A nanobody against a Sporolactobacillus DUF5348 protein

A histidine sits in a loop among the strands of our binding site, on a DUF5348 domain-containing protein from Sporolactobacillus. The binder facing it is a 119-residue nanobody. Every structure and binding effect here is computed, not measured.

Target sequence: MNTPDEMYYNPERDRWTVDYQGHPCELHCGIGFDLIVGYYYLNCTLEFGNCWYVFTEGVRFNLNKKQRYQVIL

Starting binder: EVQLLESGGGEVQPGGSLRLSCAASGFTSSGSRMSWYRQAPGKQREWVSVIAADGRTSYAESVKGRFTISRDNAKNTLYLQMSSLRAEDTAVYYCAKLSFSPGDAINYWGQGTLVTVKP

Here is the predicted structure of the unmutated complex.
């Protein structure tokens, strides 16, 4: 799977979701993926603490619930 | 039933090497996204390396050039070759497999193997 998927927040379920092979799949904490930022691929894990964030290279990056992110699972 | 069993951890001096193994059963490791993670005492579990379904590899910046992920399809086993080890590499190392079920994407985890790099 090399084509990026969109990861988006579902406020009704309080879960980050991707459409995988035409079906919505909820992402569970601890799952890893490549997050695309510009031309870079950041391997990170999805986590929840006081807010939703990704953890990469020892750093927390808070997710914006209104942002759609490009990921590779 | 997916099962992952890590082994190969131990104590090592700084600059030393270890090879971790993750024996997989219940699925074919070739063609699966598989990863190594680690968790140091008092710290959050962090990603270390991945081998994607298509065989591409990627590494956390802190381990690039020192760690190599690979798999042996005949043995259905994932490896992490660790070299130039430092005290900061001390952690429990976990093998993980990404799995998709209806509506969910979730990791299966092994039980972990401890790597201790002496100060």
């Amino acid at each position: 799977m090399n084509t990026p998927d969109e990861m988006y927040y579902n406020p009704e379920r309080d879960r980050w979701t991707v459409d995988y092979q035409g079906h919505p799949c909820e992402l569970h904490c601890g799952i890893g993926f490549d997050l695309i930022v510009g031309y870079y691929y950041l391997n990170c894990t999805l986590e929840f603490g006081n807010c939703w964030y990704v953890f990469t290279e020892g750093v927390r990056f808070n997710l914006n619930k209104k942002q759609r992110y490009q990921v590779i699972l | 039933e997916v099962q992952l069993l890590e082994s190969g951890g131990g104590e090592v001096q700084p600059g030393g090497s270890l090879r971790l193994s993750c024996a997989a059963s219940g699925f074919t490791s070739s063609g699966s996204r598989m990863s190594w993670y680690r968790q140091a005492p008092g710290k959050q579990r962090e990603w270390v390396s991945v081998i994607a379904a298509d065989g591409r590899t990627s590494y956390a910046e802190s381990v690039k050039g020192r760690f190599t992920i690979s798999r042996d399809n005949a043995k259905n086993t994932l490896y992490l070759q660790m070299s130039s080890l430092r005290a900061e590499d001390t952690a429990v190392y976990y093998c993980a497999k990404l799995s998709f079920s209806p509506g969910d994407a979730i990791n299966y985890w092994g039980q972990g193997t401890l790597v201790t790099v002496k100060p």

Numbering runs sequentially along each chain and follows no antibody scheme. All mutations are in the binder, and each candidate is built on and compared with the working design, the best so far.

1. In CDR3, Asp104 hydrogen-bonds to target His28 near the like-charged Glu26, while Ala105 pairs with the backbones of both. Would Asp104Glu + Ala105Val bind better or worse? Result: neither; predicted binding is about the same, and the working design stays. Glu104 keeps the histidine bond. Val105 touches target Leu27 and Ile31 but loses the backbone bond to His28, so gains and losses may cancel.

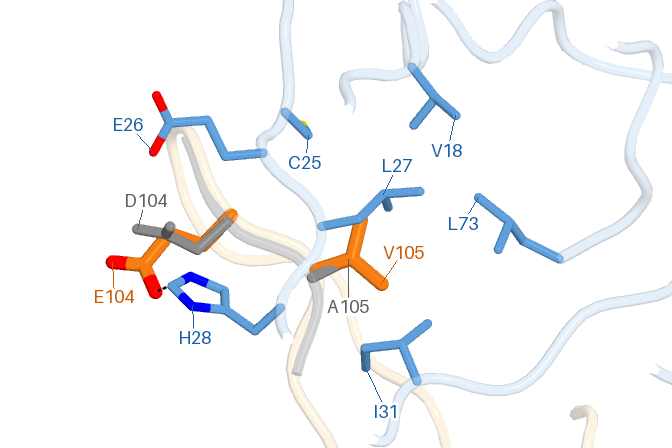
Asp104Glu + Ala105Val near target Glu26, Leu27, His28 and Ile31, with old side chains gray, new ones orange and target residues blue. Only one of the repeated predictions is pictured each time, with dashes for its possible hydrogen bonds; the discussion ignores those that don't recur across predictions.

2. In CDR2, Asp54 grazes target Asn2, and Arg56 hydrogen-bonds to it. Does binding go down with Asp54Asn + Arg56Tyr? Result: no, it is predicted to rise, and we keep both. Asn54 bonds to target Asn2, while Tyr56 rests against target Asn2 and Ile72 and bonds to Asp34. Tyrosine's ring and hydroxyl plausibly suit this mixed surface, though the pair cannot tell us which mutation helps.

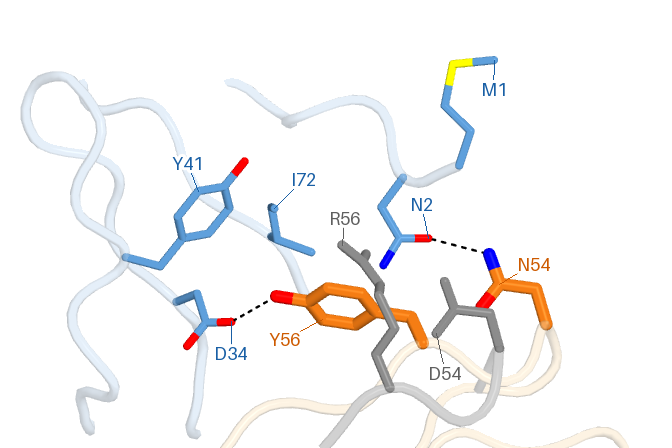
Asp54Asn + Arg56Tyr near target Asn2, Asp34 and Ile72.

3. Binder Ser58 hydrogen-bonds to target Asp34 and Asn43, and binder Asn107 here only brushes target Gly30 and Ile31. Which way does Ser58Arg + Asn107Arg shift affinity? Result: sharply downward in the prediction. No reliable bound arrangement emerges. Either long arginine might crowd the interface.

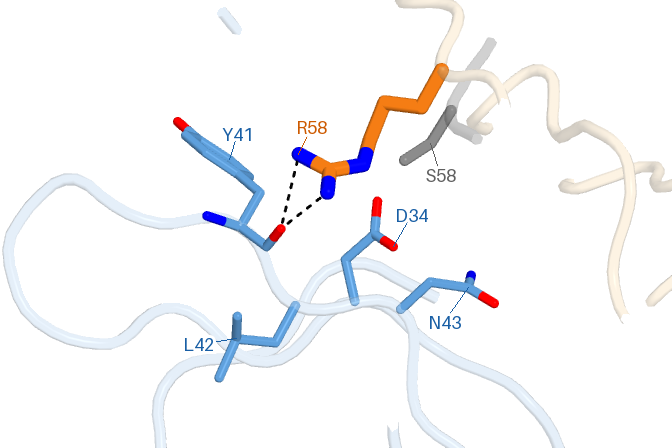
Ser58Arg near target Asp34, Tyr41 and Asn43.

4. Gly103 in CDR3 pairs backbone to backbone with target Glu26. What consequence does Gly103Arg have? Result: modelled binding becomes far weaker. The binder cannot be placed with confidence; perhaps the pairing needs glycine's flexibility or small size.

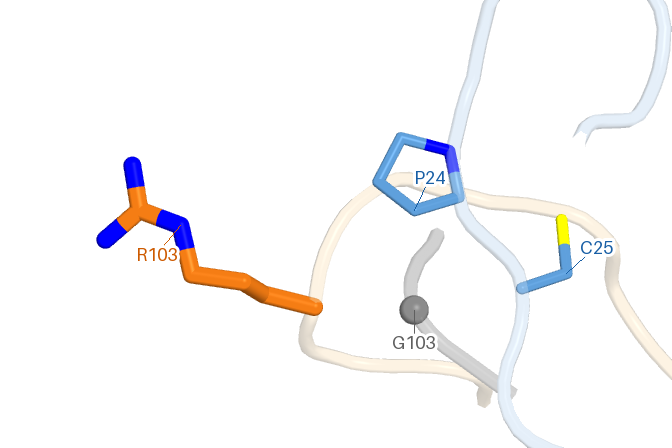
Gly103Arg near target Pro24 and Cys25.

5. Phe100 in CDR3 lies against target Tyr20, Cys25 and Leu73. If we ordered Phe100Arg, should we expect better or worse binding? Result: far worse, by prediction. No convincing complex forms, probably because a charged chain is a poor substitute for a ring on this hydrophobic patch.

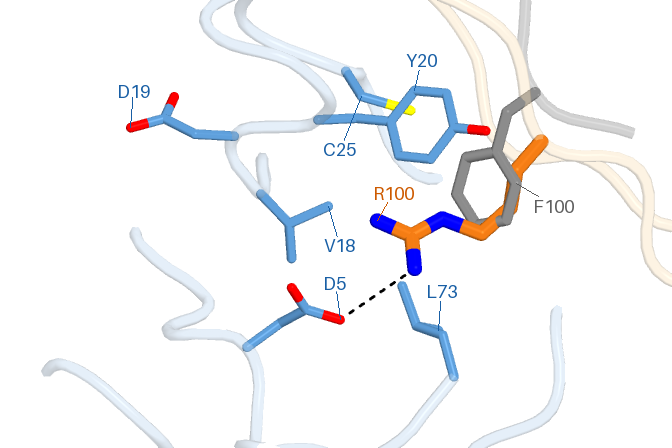
Phe100Arg near target Tyr20, Cys25 and Leu73.

6. Ile106 in CDR3 makes only glancing contact with target His28 and Ile31. Does Ile106Tyr lower binding? Result: no, computed binding stays level, and Ile106 remains. The tyrosine leans on target His28, but binder Tyr37 loses contact with target Thr45, possibly offsetting the gain.

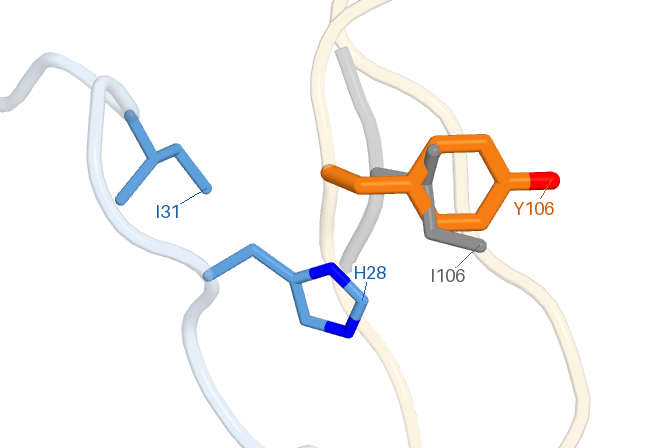
Ile106Tyr near target His28 and Ile31.

7. Recall that binder Tyr56 touches target Asn2 and Ile72 and bonds to Asp34. In which direction does Tyr56Gly move affinity? Result: downward; predicted affinity drops. Glycine holds no lasting contact, and binder Ser58 also loses its bond to target Asp34. This suggests that the tyrosine side chain contributes.

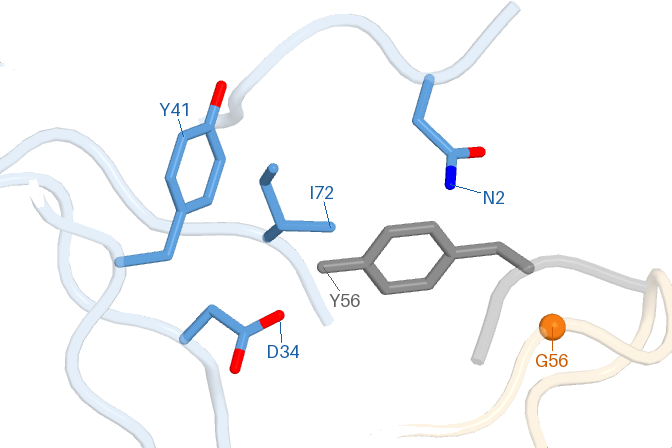
Tyr56Gly near target Asn2, Asp34 and Ile72.

8. Ala52 in CDR2 has no consistent contact with the target. What does Ala52Arg do to binding? Result: predicted binding becomes stronger, and Arg52 joins the working design. It forms a salt bridge with target Asp34, as binder Arg33 now does too. This charge pairing seems to outweigh the loss of binder Tyr37's hydrogen bonds to the target backbone.

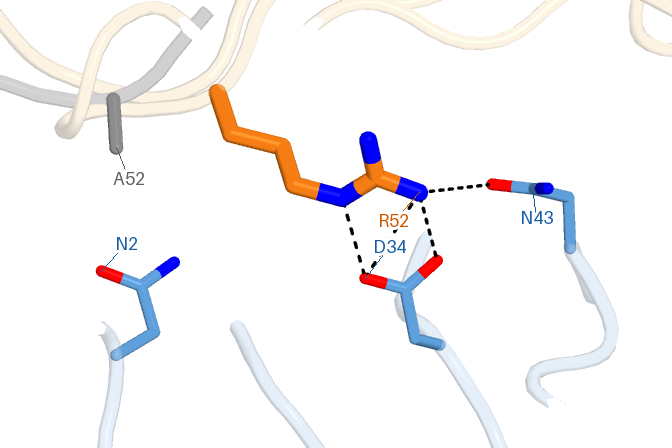
Ala52Arg near target Asn2, Asp34 and Asn43.

9. Asn107 in CDR3 now nestles against target Gly30 and Ile31, hydrogen-bonding to the Gly30 backbone. Would Asn107Ser bind better or worse? Result: worse; computed binding drops. Serine keeps no stable contact, probably because it is too short to reach.

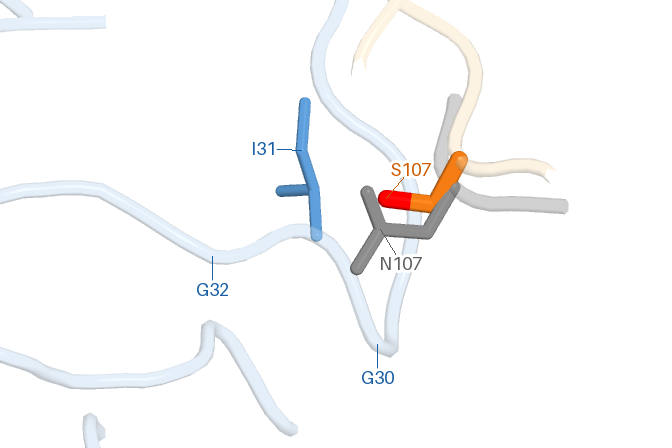
Asn107Ser near target Gly30, Ile31 and Gly32.

10. Binder Ile106 now rests on target His28. Does binding fall with Ile106Tyr in this working design? Result: no, it is predicted to rise greatly, and we keep it. Tyr106 also rests on that histidine, so the contacts do not explain the size of the gain. The same mutation is neutral in candidate 6, which lacks only Arg52, suggesting that its value depends on that arginine.

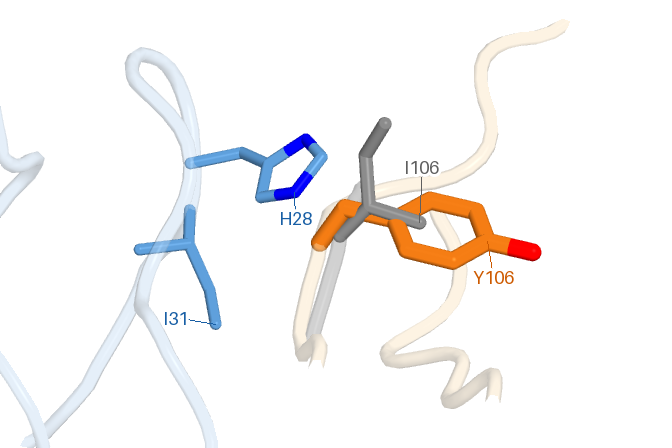
Ile106Tyr near target His28 and Ile31.

11. Binder Asn107 still bonds to target Gly30 and touches Ile31. Which way does Asn107Thr shift affinity? Result: downward; affinity is expected to drop. Threonine merely skims target Gly30, Ile31 and Gly32. Its hydroxyl apparently cannot stand in for the longer amide.

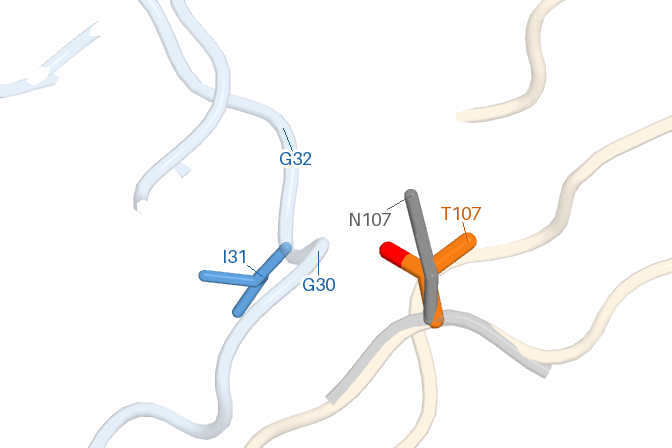
Asn107Thr near target Gly30, Ile31 and Gly32.

12. Binder Asn54 now scarcely meets target Asn2, while binder Asn107 holds its bond to target Gly30. What follows from Asn54Asp + Asn107Phe? Result: predicted binding becomes far weaker. There is no dependable complex to inspect. A bulky ring unable to make that bond is a plausible cause, but neither mutation is tested alone.

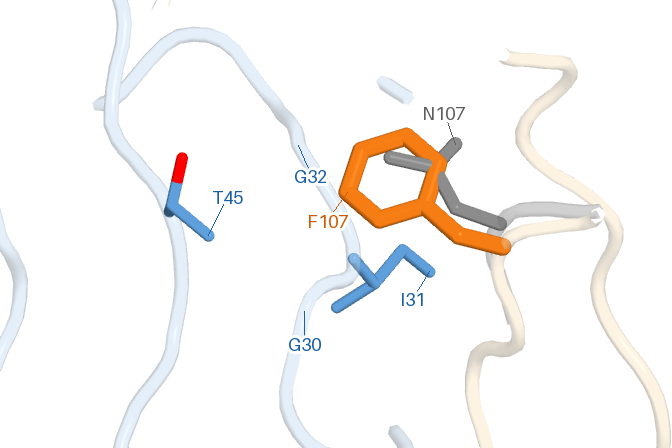
Asn107Phe, laid onto the earlier design's pose, near target Gly30, Ile31, Gly32 and Thr45.

13. Binder Arg52 pairs with target Asp34, and Leu98 in CDR3 sits against target Ile31 and Leu73. Is Arg52Leu + Leu98Ile a better or worse binder? Result: far worse in the prediction. Leu52 only grazes target Asn2, whereas Ile98 keeps both hydrophobic partners. The lost salt bridge is the likelier cause, though isoleucine's shape may also matter.

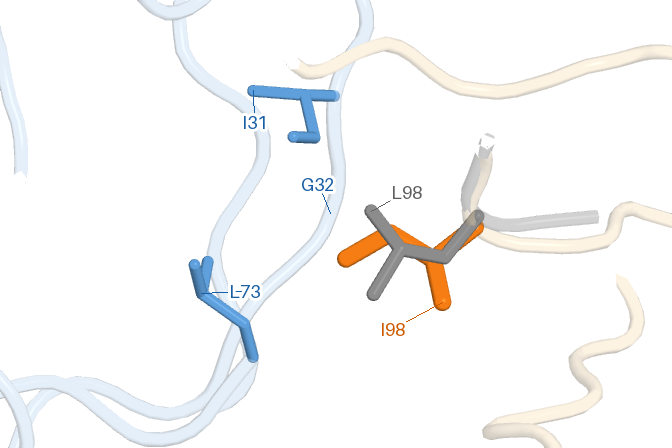
Leu98Ile near target Ile31, Gly32 and Leu73.

14. Stay with binder Leu98, against target Ile31 and Leu73. Does binding go down after Leu98Asp? Result: yes, computed binding falls steeply. Asp98 just brushes target His28, the binder shifts, and its Arg33 loses the salt bridge to target Asp34. A carboxylate is presumably too costly to bury on this nonpolar patch.

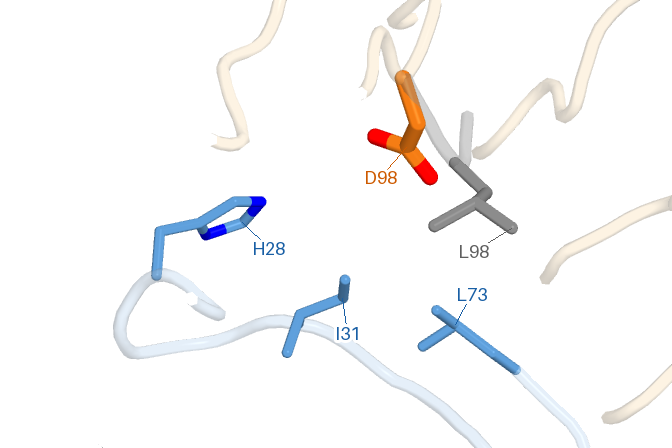
Leu98Asp near target His28, Ile31 and Leu73.

15. Return to binder Asn107, bonded to the backbone of target Gly30. Where does Asn107Arg send affinity? Result: far downward, as modelled. No trustworthy placement emerges, suggesting that arginine is too large or its charge unwelcome. This mutation alone could account for candidate 3, leaving the effect of Ser58Arg unknown.

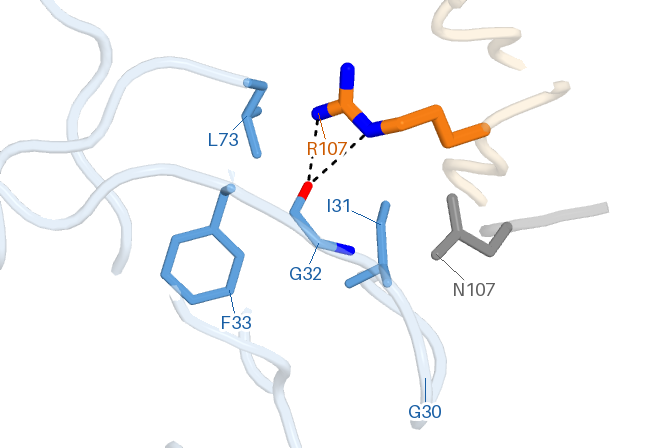
Asn107Arg near target Gly30, Ile31, Phe33 and Leu73.

16. Binder Asp104 touches and hydrogen-bonds to target His28, close to the negative Glu26. What consequence does Asp104Val have? Result: essentially none for predicted binding, so Asp104 stays. Valine still touches the histidine. Relief from charge repulsion may balance the lost hydrogen bond.

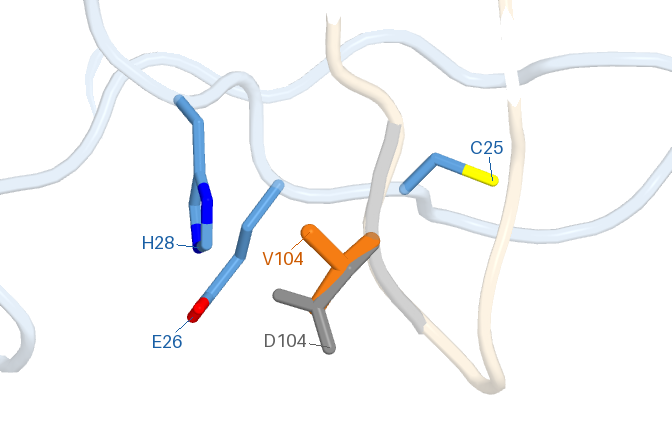
Asp104Val near target Cys25, Glu26 and His28.

The best design overall is candidate 10, which carries Ala52Arg + Asp54Asn + Arg56Tyr + Ile106Tyr. It is predicted to bind far better than the start, with a confidently modelled interface.

Final binder: EVQLLESGGGEVQPGGSLRLSCAASGFTSSGSRMSWYRQAPGKQREWVSVIRANGYTSYAESVKGRFTISRDNAKNTLYLQMSSLRAEDTAVYYCAKLSFSPGDAYNYWGQGTLVTVKP

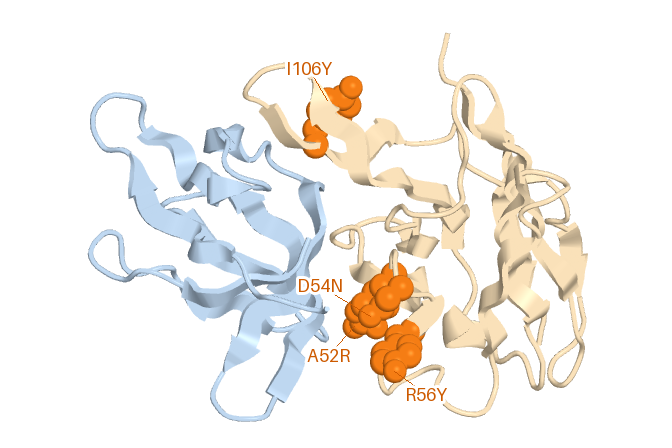
The final complex, with the target pale blue, the binder pale orange and side chains that differ from the start as orange spheres.

So what does this target want? In the binder's CDR3, the predictions favor hydrophobic Leu98 and Phe100 over the patch formed by target Tyr20, Cys25, Ile31 and Leu73. They favor keeping binder Gly103, which with Ala105 pairs with the target backbone around Glu26, and binder Asn107, whose amide appears to have the right reach for target Gly30. Binder position 104 is more forgiving.

In CDR2, they favor Arg52, which joins Arg33 of CDR1 at target Asp34. With that arginine present, they also favor binder Tyr106 against target His28. Tyrosine is preferred to glycine at binder position 56, although it is not among the final design's main contacts. Framework residues Gln44, Trp47, Glu61 and Trp109 extend the interface but remain untested.

The predictions argue against charge at binder positions 98 and 100, arginine at 103, and either shorter or bulkier replacements at 107. Among these candidates, added positive charge is favored only where it finds an acidic partner.